# Shaping a nanobody against an XRE family regulator

The target is a bacterial transcriptional regulator of the XRE family.

Target sequence: MEKITKSSGNVFKDLGFKPEESAIYTLRAELMSNLRKTIREREWTQETAAKTLGIGQSRVSDLMRGKWEKFSLDMLITLATRAGKHIDITVT

Starting nanobody, numbered sequentially rather than by an antibody scheme: QLQLVESGGGLVQAGGSLRLSCTASGSAEIMGWFRQGPGKEREFVAVIITDGGETYYVDSVKGRFTISRDNAKNTLYLQMNSLKSEDTAVYYCAAAKSFYSSFAYWGKGTRVTVSS

Structure prediction before any mutation:
């Protein structure tokens, strides 16, 4: 089970982004990193990853190359769930 | 303890180029460059997420500066082109081990002076 937890620290706040932007950017960055790690750990080819995640191979390539602007939070939650991850969000 | 050592600073004429390097003693989730000009607060310049290569730049350097990383050498770079006098600052390498933390690891900095 992968847990996403908001904390008092946030690298995007250190960069000067607005709080609402920092919250979204942090979650997107973490989900993309987790998906890439999952693909590498499971040794999926881009074809296997595409089938499992329900997206085209070009979109898998975008994920592996860090094209973060092409991935919304909604999409990343969907992809992580298809990869078998359980997403928990804590609001404090 | 993650240690960061910068190099590559110096004096350069406006319009010139310079490449900064930062050697890291270990891994981090995100690394970047910050700078502090005379009488100014420290500001973000560029960051890179180490495993996917996502990059973010402050607007004033977009198209002129490029952040990159050599995984084999555990070295972060900042290629600075078309330098302006406003780029004069001490440049710091920084790292965070989690997206949910602050940049907690800092180098001592390397000075860049851009002369007119």

All structures and effects on binding described here come from computational prediction, and none from laboratory measurement.

## The patch around target Arg36 and Gly66

Step 1. Binder Gly52 forms a backbone-to-backbone hydrogen bond with target Gly66. What happens when G52A adds a methyl group?

Result: The modelled interaction gets weaker, so the starting design remains the reference, the best design so far. The pose shifts, Ala52 only grazes target Arg65 and Lys67, and binder Glu54 loses its salt bridge to target Arg36. This loop may need glycine's flexibility.

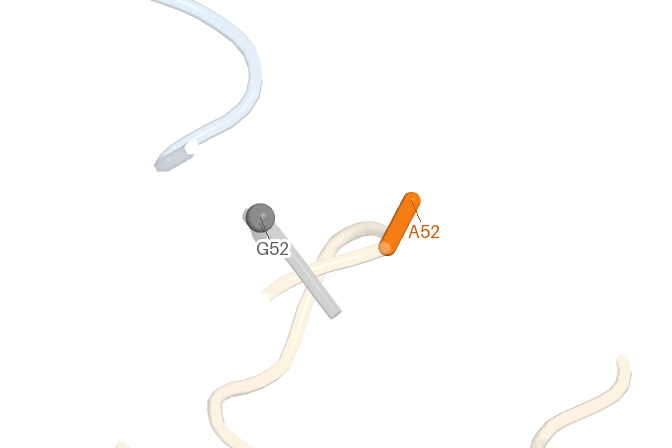
G52A, with the old binder laid onto the new pose, uses the close-up colours of gray for the old side chain, orange for the new and blue for target residues, though none is near enough to draw here. Dashes in these pictures mark polar contacts in a single prediction; a bond that most other predictions lack is treated as absent in the text.

Step 2. Binder Glu29 and Glu54 form salt bridges with target Lys37 and Arg36, respectively. Binder Ser102 skims the region around target Val11, and binder Phe103 rests on target Val11, Asp14 and Leu15. How does E29Q+E54D+S102Q+F103T fare?

Result: It is expected to reduce affinity greatly, and no reliable pose emerges. Losing the phenylalanine ring may contribute, but the changes cannot be separated.

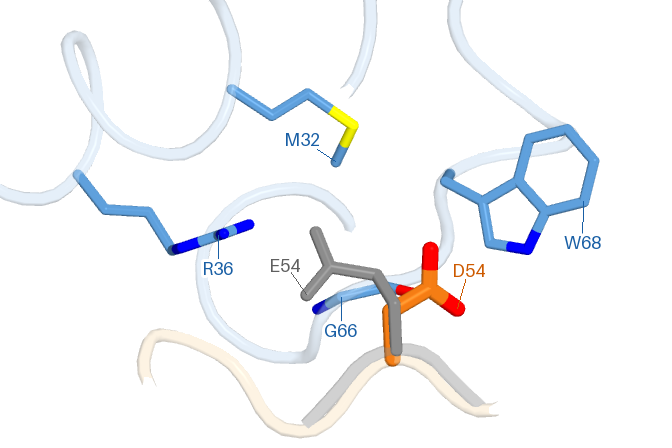
E54D, with the variant laid onto the earlier pose, beside target Met32, Arg36, Gly66 and Trp68.

## The helix bearing target Glu30

Step 3. Binder Tyr100 lies against target Ile4, Thr5, Lys6, Thr26 and Glu30, with hydrogen bonds to Ser7 and Glu30. What does Y100R do?

Result: The modelled interaction gets much stronger, and this design becomes the reference. Arg100 keeps most of the packing, hydrogen-bonds to the backbone of target Thr5 and forms a salt bridge with target Glu30. A long, positive side chain probably suits this acidic site better than a neutral ring.

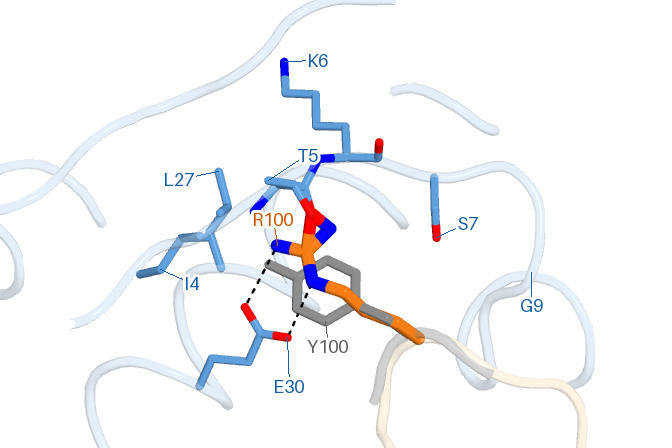
Y100R among target Ile4, Thr5, Lys6, Ser7 and Glu30.

Step 4. Binder Ile30, Ile49 and Tyr56 touch target Val11, Trp68 and Phe17, respectively, while binder Asp51 pairs with target Arg36 and Arg40. What follows from I30W+I49Q+D51Y+Y56F?

Result: A far weaker modelled interaction, with no dependable pose. Removing the acid that faces the arginines is one plausible cause, and tryptophan's bulk is another.

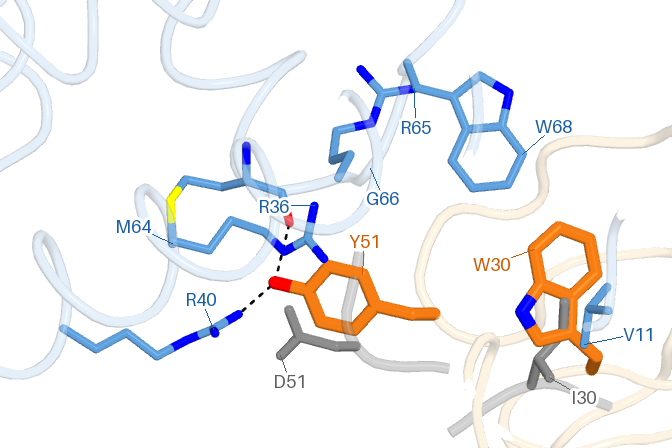
D51Y and I30W near target Val11, Arg36, Arg40 and Trp68.

## The target's N-terminal segment and the Arg36 patch

Step 5. Binder Glu54 pairs with target Arg36 and contacts Gly66 and Trp68. Binder Glu29 and Ala96 just brush target Ser33 and Val11, respectively, and binder Ala104 has no consistent partner. Where does E29Q+E54D+A96Y+A104I lead?

Result: The set is expected to enhance affinity greatly, and all four changes join Y100R in the reference. In a shifted pose, Tyr96 covers target Val11 and hydrogen-bonds to Asp14. Ile104 meets target Ser7 and bonds backbone to backbone with Thr5, while Asp54 keeps the salt bridge to target Arg36. Replacing the two underused alanines probably helps, although this step isolates neither.

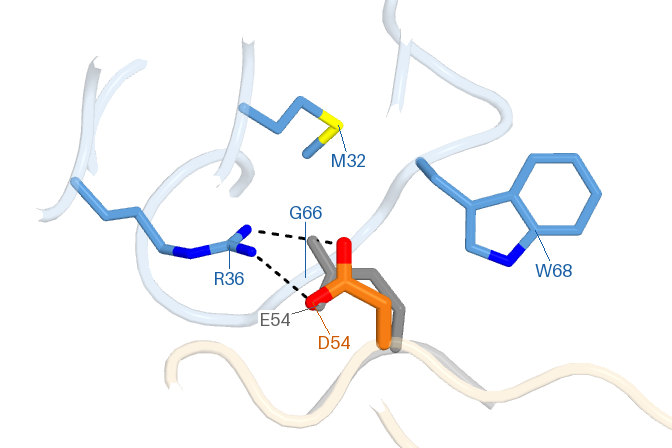
E54D with target Met32, Arg36, Gly66 and Trp68.

Step 6. Binder Asp54 now pairs with target Arg36 and touches Gly66. How does the neutral amide of D54Q compare?

Result: The modelled interaction becomes much weaker. Gln54 reaches target Met32, Gly66 and Trp68 but offers Arg36 only a hydrogen bond, suggesting that charge matters more here than extra packing.

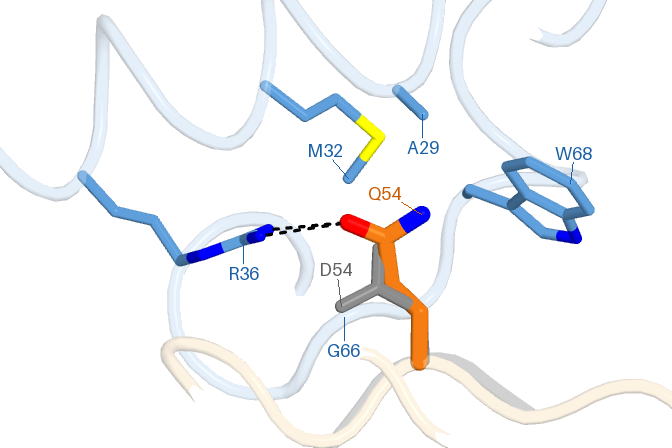
D54Q with target Ala29, Met32, Arg36, Gly66 and Trp68.

Step 7. Binder Ile104 sits against target Ser7 and bonds to the backbone of Thr5. What if I104D puts an acid there?

Result: Expected affinity falls sharply. Asp104 hydrogen-bonds to target Ser7 but loses the Thr5 bond and lies near target Asp14, which probably repels it.

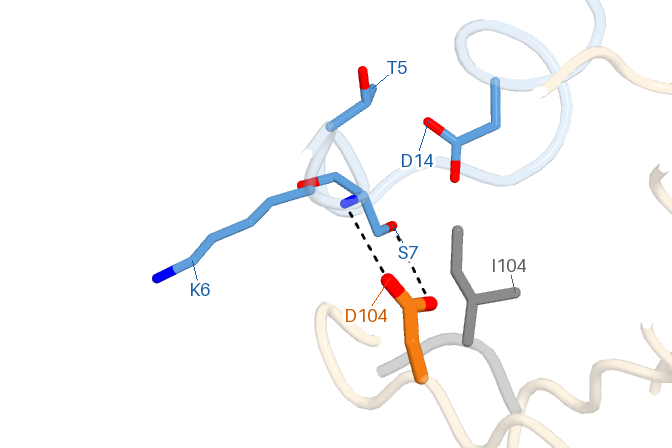
I104D beside target Thr5, Lys6, Ser7 and Asp14.

## Across the face from target Val11 to Trp68

Step 8. Binder Asp51 engages target Ser33, Arg36 and Arg40, and the backbone of binder Thr55 bonds to target Trp68. Binder Phe99 lies on target Ala29, Glu30 and Ser33, and binder Tyr105 on target Ile4. What comes of D51Y+T55V+F99M+Y105L?

Result: The modelled interaction weakens greatly. Met99 and Leu105 keep similar contacts, but Tyr51 and Val55 find no stable partners, which points tentatively to the lost polar bonds.

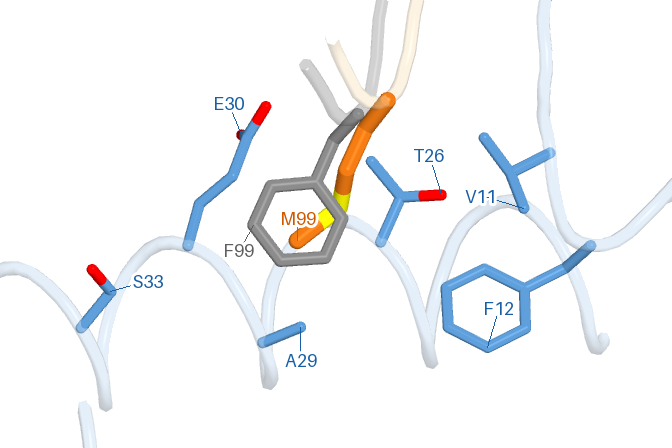
F99M among target Val11, Thr26, Ala29, Glu30 and Ser33.

Step 9. Binder Asp51 pairs with target Arg36. Among the binder's rings, Tyr56 contacts target Phe12 and Trp68, Tyr96 target Val11 and Asp14, and Phe103 target Ile4 and Lys6. How does D51Q+Y56V+Y96K+F103L perform?

Result: It is expected to reduce affinity substantially, and the binder cannot be placed reliably. Losing an acid and three rings together may remove too much support.

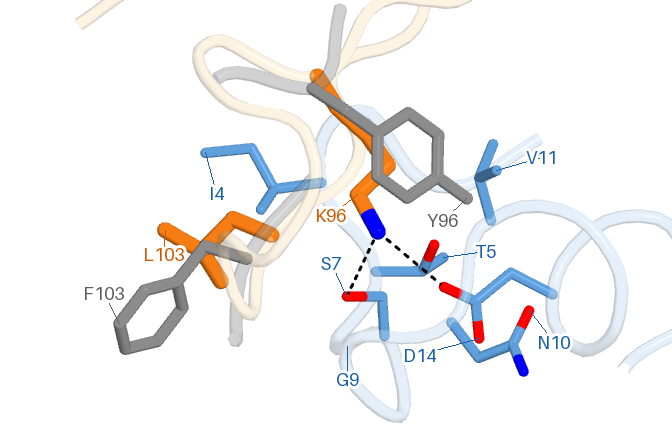
Y96K and F103L near target Ile4, Ser7, Val11 and Asp14.

Step 10. Binder Val47 touches target Leu15, while binder Tyr56, Tyr96 and Phe99 lie by target Phe12, Asp14 and Ala29, respectively. What does V47Y+Y56R+Y96F+F99Y bring?

Result: A much weaker modelled interaction. Tyr47 reaches target Phe12 and Phe17, Arg56 bonds to target Tyr25, and Tyr99 bonds to target Ser33. However, Phe96 cannot hydrogen-bond to target Asp14, and binder Asp51 loses target Ser33. These losses may outweigh the gains.

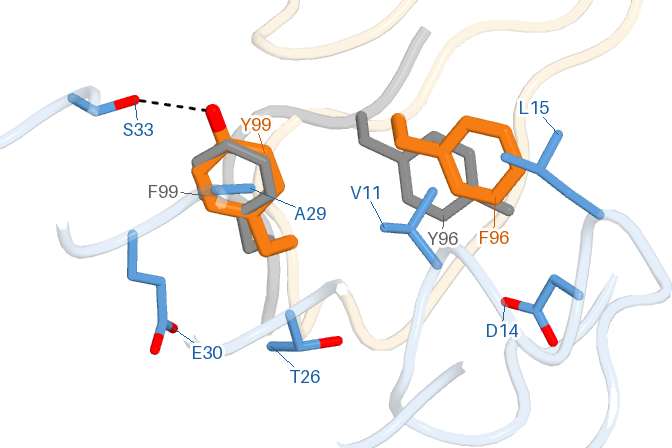
F99Y and Y96F with target Val11, Asp14, Leu15, Ala29 and Ser33.

Step 11. Binder Ser101 hydrogen-bonds through its backbone to target Ser7. Does S101D make a difference?

Result: The change is expected to reduce affinity. Asp101 scarcely reaches target Ser7, and binder Phe99 loses its backbone bond to target Val11, perhaps because the acid unsettles the loop.

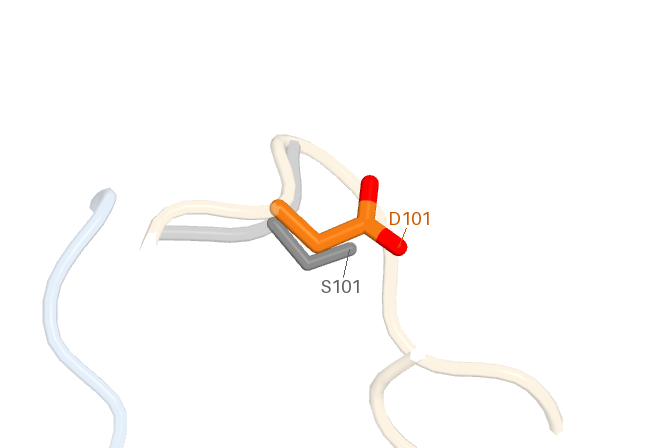
S101D, with no target residue near enough to draw.

Step 12. Binder Ile30 contacts target Val11, which binder Ser98 only skims, while binder Asp51 and Phe99 both meet target Ser33 and its helix. How does I30V+D51E+S98R+F99I turn out?

Result: The modelled interaction gets far weaker. Without a trustworthy pose, contacts cannot explain why.

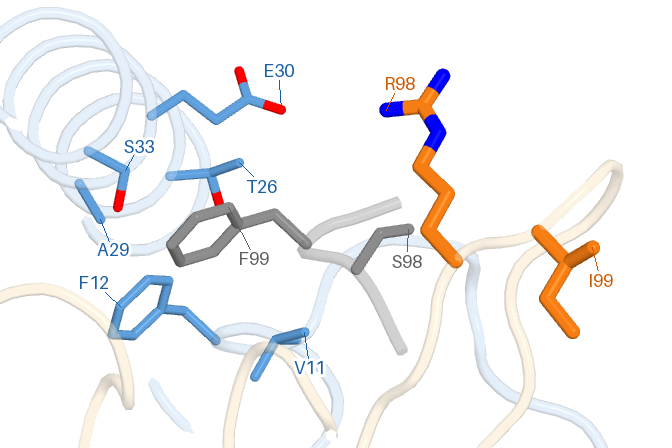
F99I and S98R, with the variant laid onto the earlier pose, near target Val11, Ala29, Glu30 and Ser33.

Step 13. Binder Tyr56 nestles against target Phe12 and Trp68. What does the larger ring of Y56W do?

Result: Expected affinity is essentially unchanged, and the reference keeps Tyr56. Trp56 touches the same partners, so either ring appears to serve.

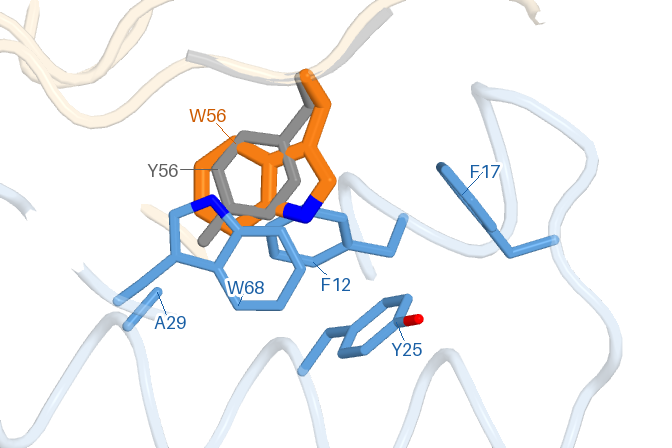
Y56W among target Phe12, Phe17, Tyr25 and Trp68.

Step 14. Binder Gln29 grazes target Ser33, and binder Tyr56 contacts target Phe12 and Trp68. Binder Gly52 and Ser102 make backbone bonds to target Gly66 and Ser7, respectively. What about Q29N+G52Q+Y56M+S102A?

Result: The modelled interaction is much weaker. Met56 spreads across the target's aromatic cluster and Ala102 keeps its bond, but Gln52 trades the bond to target Gly66 for contact with Arg36. The echo of step 1 makes losing glycine a likely contributor.

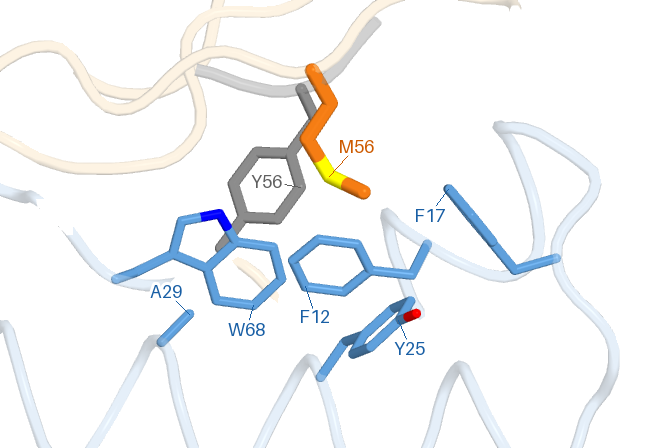
Y56M among target Phe12, Phe17, Tyr25 and Trp68.

## Target Asp14 and the helix from Ala29 to Arg40

Step 15. Binder Tyr96 covers target Val11 and hydrogen-bonds to Asp14. What happens when Y96A restores the starting residue?

Result: The modelled interaction gets weaker. Ala96 hardly reaches target Val11, and binder Ser101 and Ser102 lose their bonds to target Ser7. Tyrosine therefore seems both to contact the target and to position the loop.

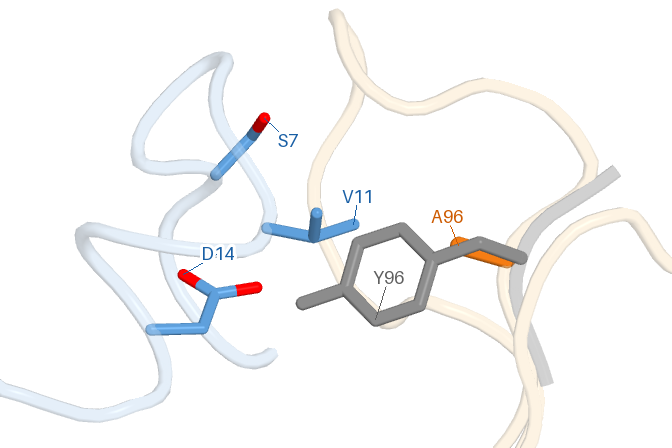
Y96A beside target Ser7, Val11 and Asp14.

Step 16. Binder Asp51 hydrogen-bonds to target Ser33 and Arg40 and forms a salt bridge with Arg36. How does D51P fare?

Result: It is expected to reduce affinity severely. Pro51 only brushes those residues, and binder Gly52, Asp54 and Thr55 lose polar bonds too. Besides removing the charge, proline probably distorts the loop.

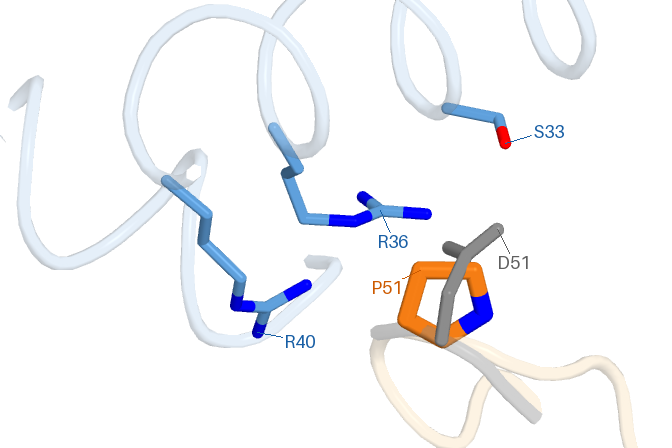
D51P facing target Ser33, Arg36 and Arg40.

Step 17. Binder Phe99 lies on target Ala29, Glu30 and Ser33 and bonds to the backbone of Val11. What if F99K brings a positive charge near that glutamate?

Result: The modelled interaction gets far weaker. Lys99 holds no lasting contact, and binder Arg100 loses its salt bridge to target Glu30. The hydrophobic ring may be what seats this stretch of the loop.

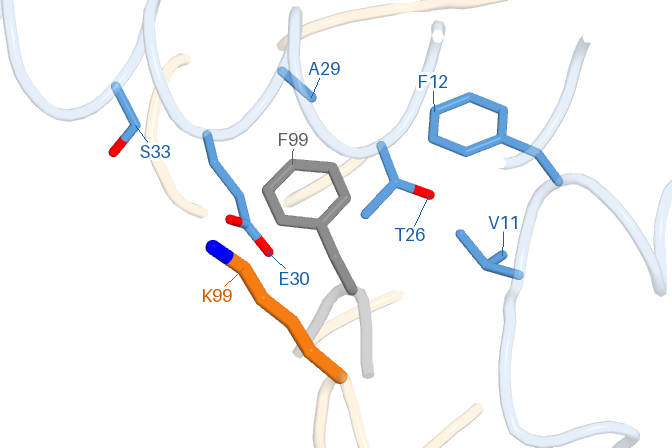
F99K with target Val11, Ala29, Glu30 and Ser33.

Step 18. Binder Tyr96, Arg100, Ser102 and Ile104 bond to target Asp14, Glu30, Ser7 and Thr5, respectively. Where does Y96A+R100Y+S102G+I104A leave the design?

Result: Expected affinity drops greatly. Tyr100 offers target Glu30 a hydrogen bond in place of the salt bridge, the other three positions make little or no contact, and binder Phe103 moves from target Ile4 and Lys6 to Val11 and Asp14. Together, the changes appear to release the loop from the target's N-terminal strand.

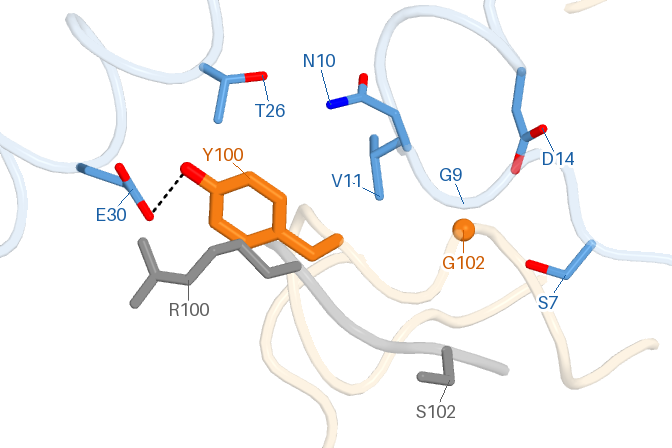
R100Y and S102G near target Ser7, Val11, Asp14, Thr26 and Glu30.

## The whole interface

The best design overall is that of step 5, which carries E29Q+E54D+A96Y+Y100R+A104I and is predicted to bind much more strongly than the start.

Final sequence: QLQLVESGGGLVQAGGSLRLSCTASGSAQIMGWFRQGPGKEREFVAVIITDGGDTYYVDSVKGRFTISRDNAKNTLYLQMNSLKSEDTAVYYCAAYKSFRSSFIYWGKGTRVTVSS

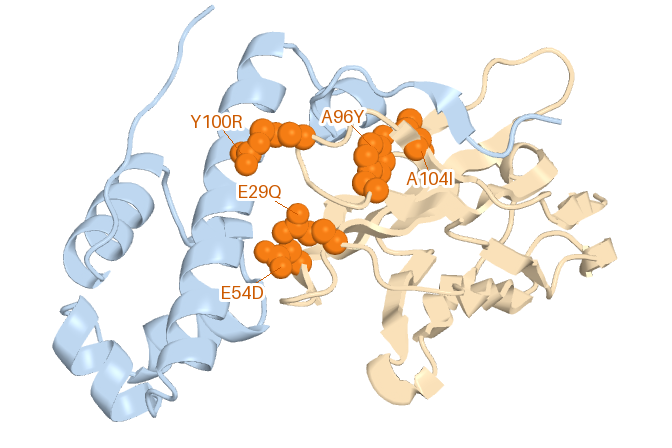
The final complex, with the target pale blue, the binder pale orange and the side chains that differ from the start as orange spheres.

The predictions favor an acidic, flexible loop facing target Arg36, with aspartates at binder positions 51 and 54 and glycine at 52. Binder position 56 accepts tyrosine or tryptophan against target Phe12 and Trp68. Hydrophobic binder Phe34, Phe44 and Val47 cover target Leu15, though none was changed alone.

In the binder's long loop, the predictions favor tyrosine at 96 over target Val11 and Asp14, phenylalanine at 99 against the target helix, and arginine at 100 opposite target Glu30. Nonpolar isoleucine suits binder position 104, whose backbone joins that of binder Trp106 in pairing with the target's N-terminal strand. They disfavor acids at binder positions 101 and 104, lysine at 99, proline at 51, a side chain at 52, and giving up the salt bridge at 54 for extra packing.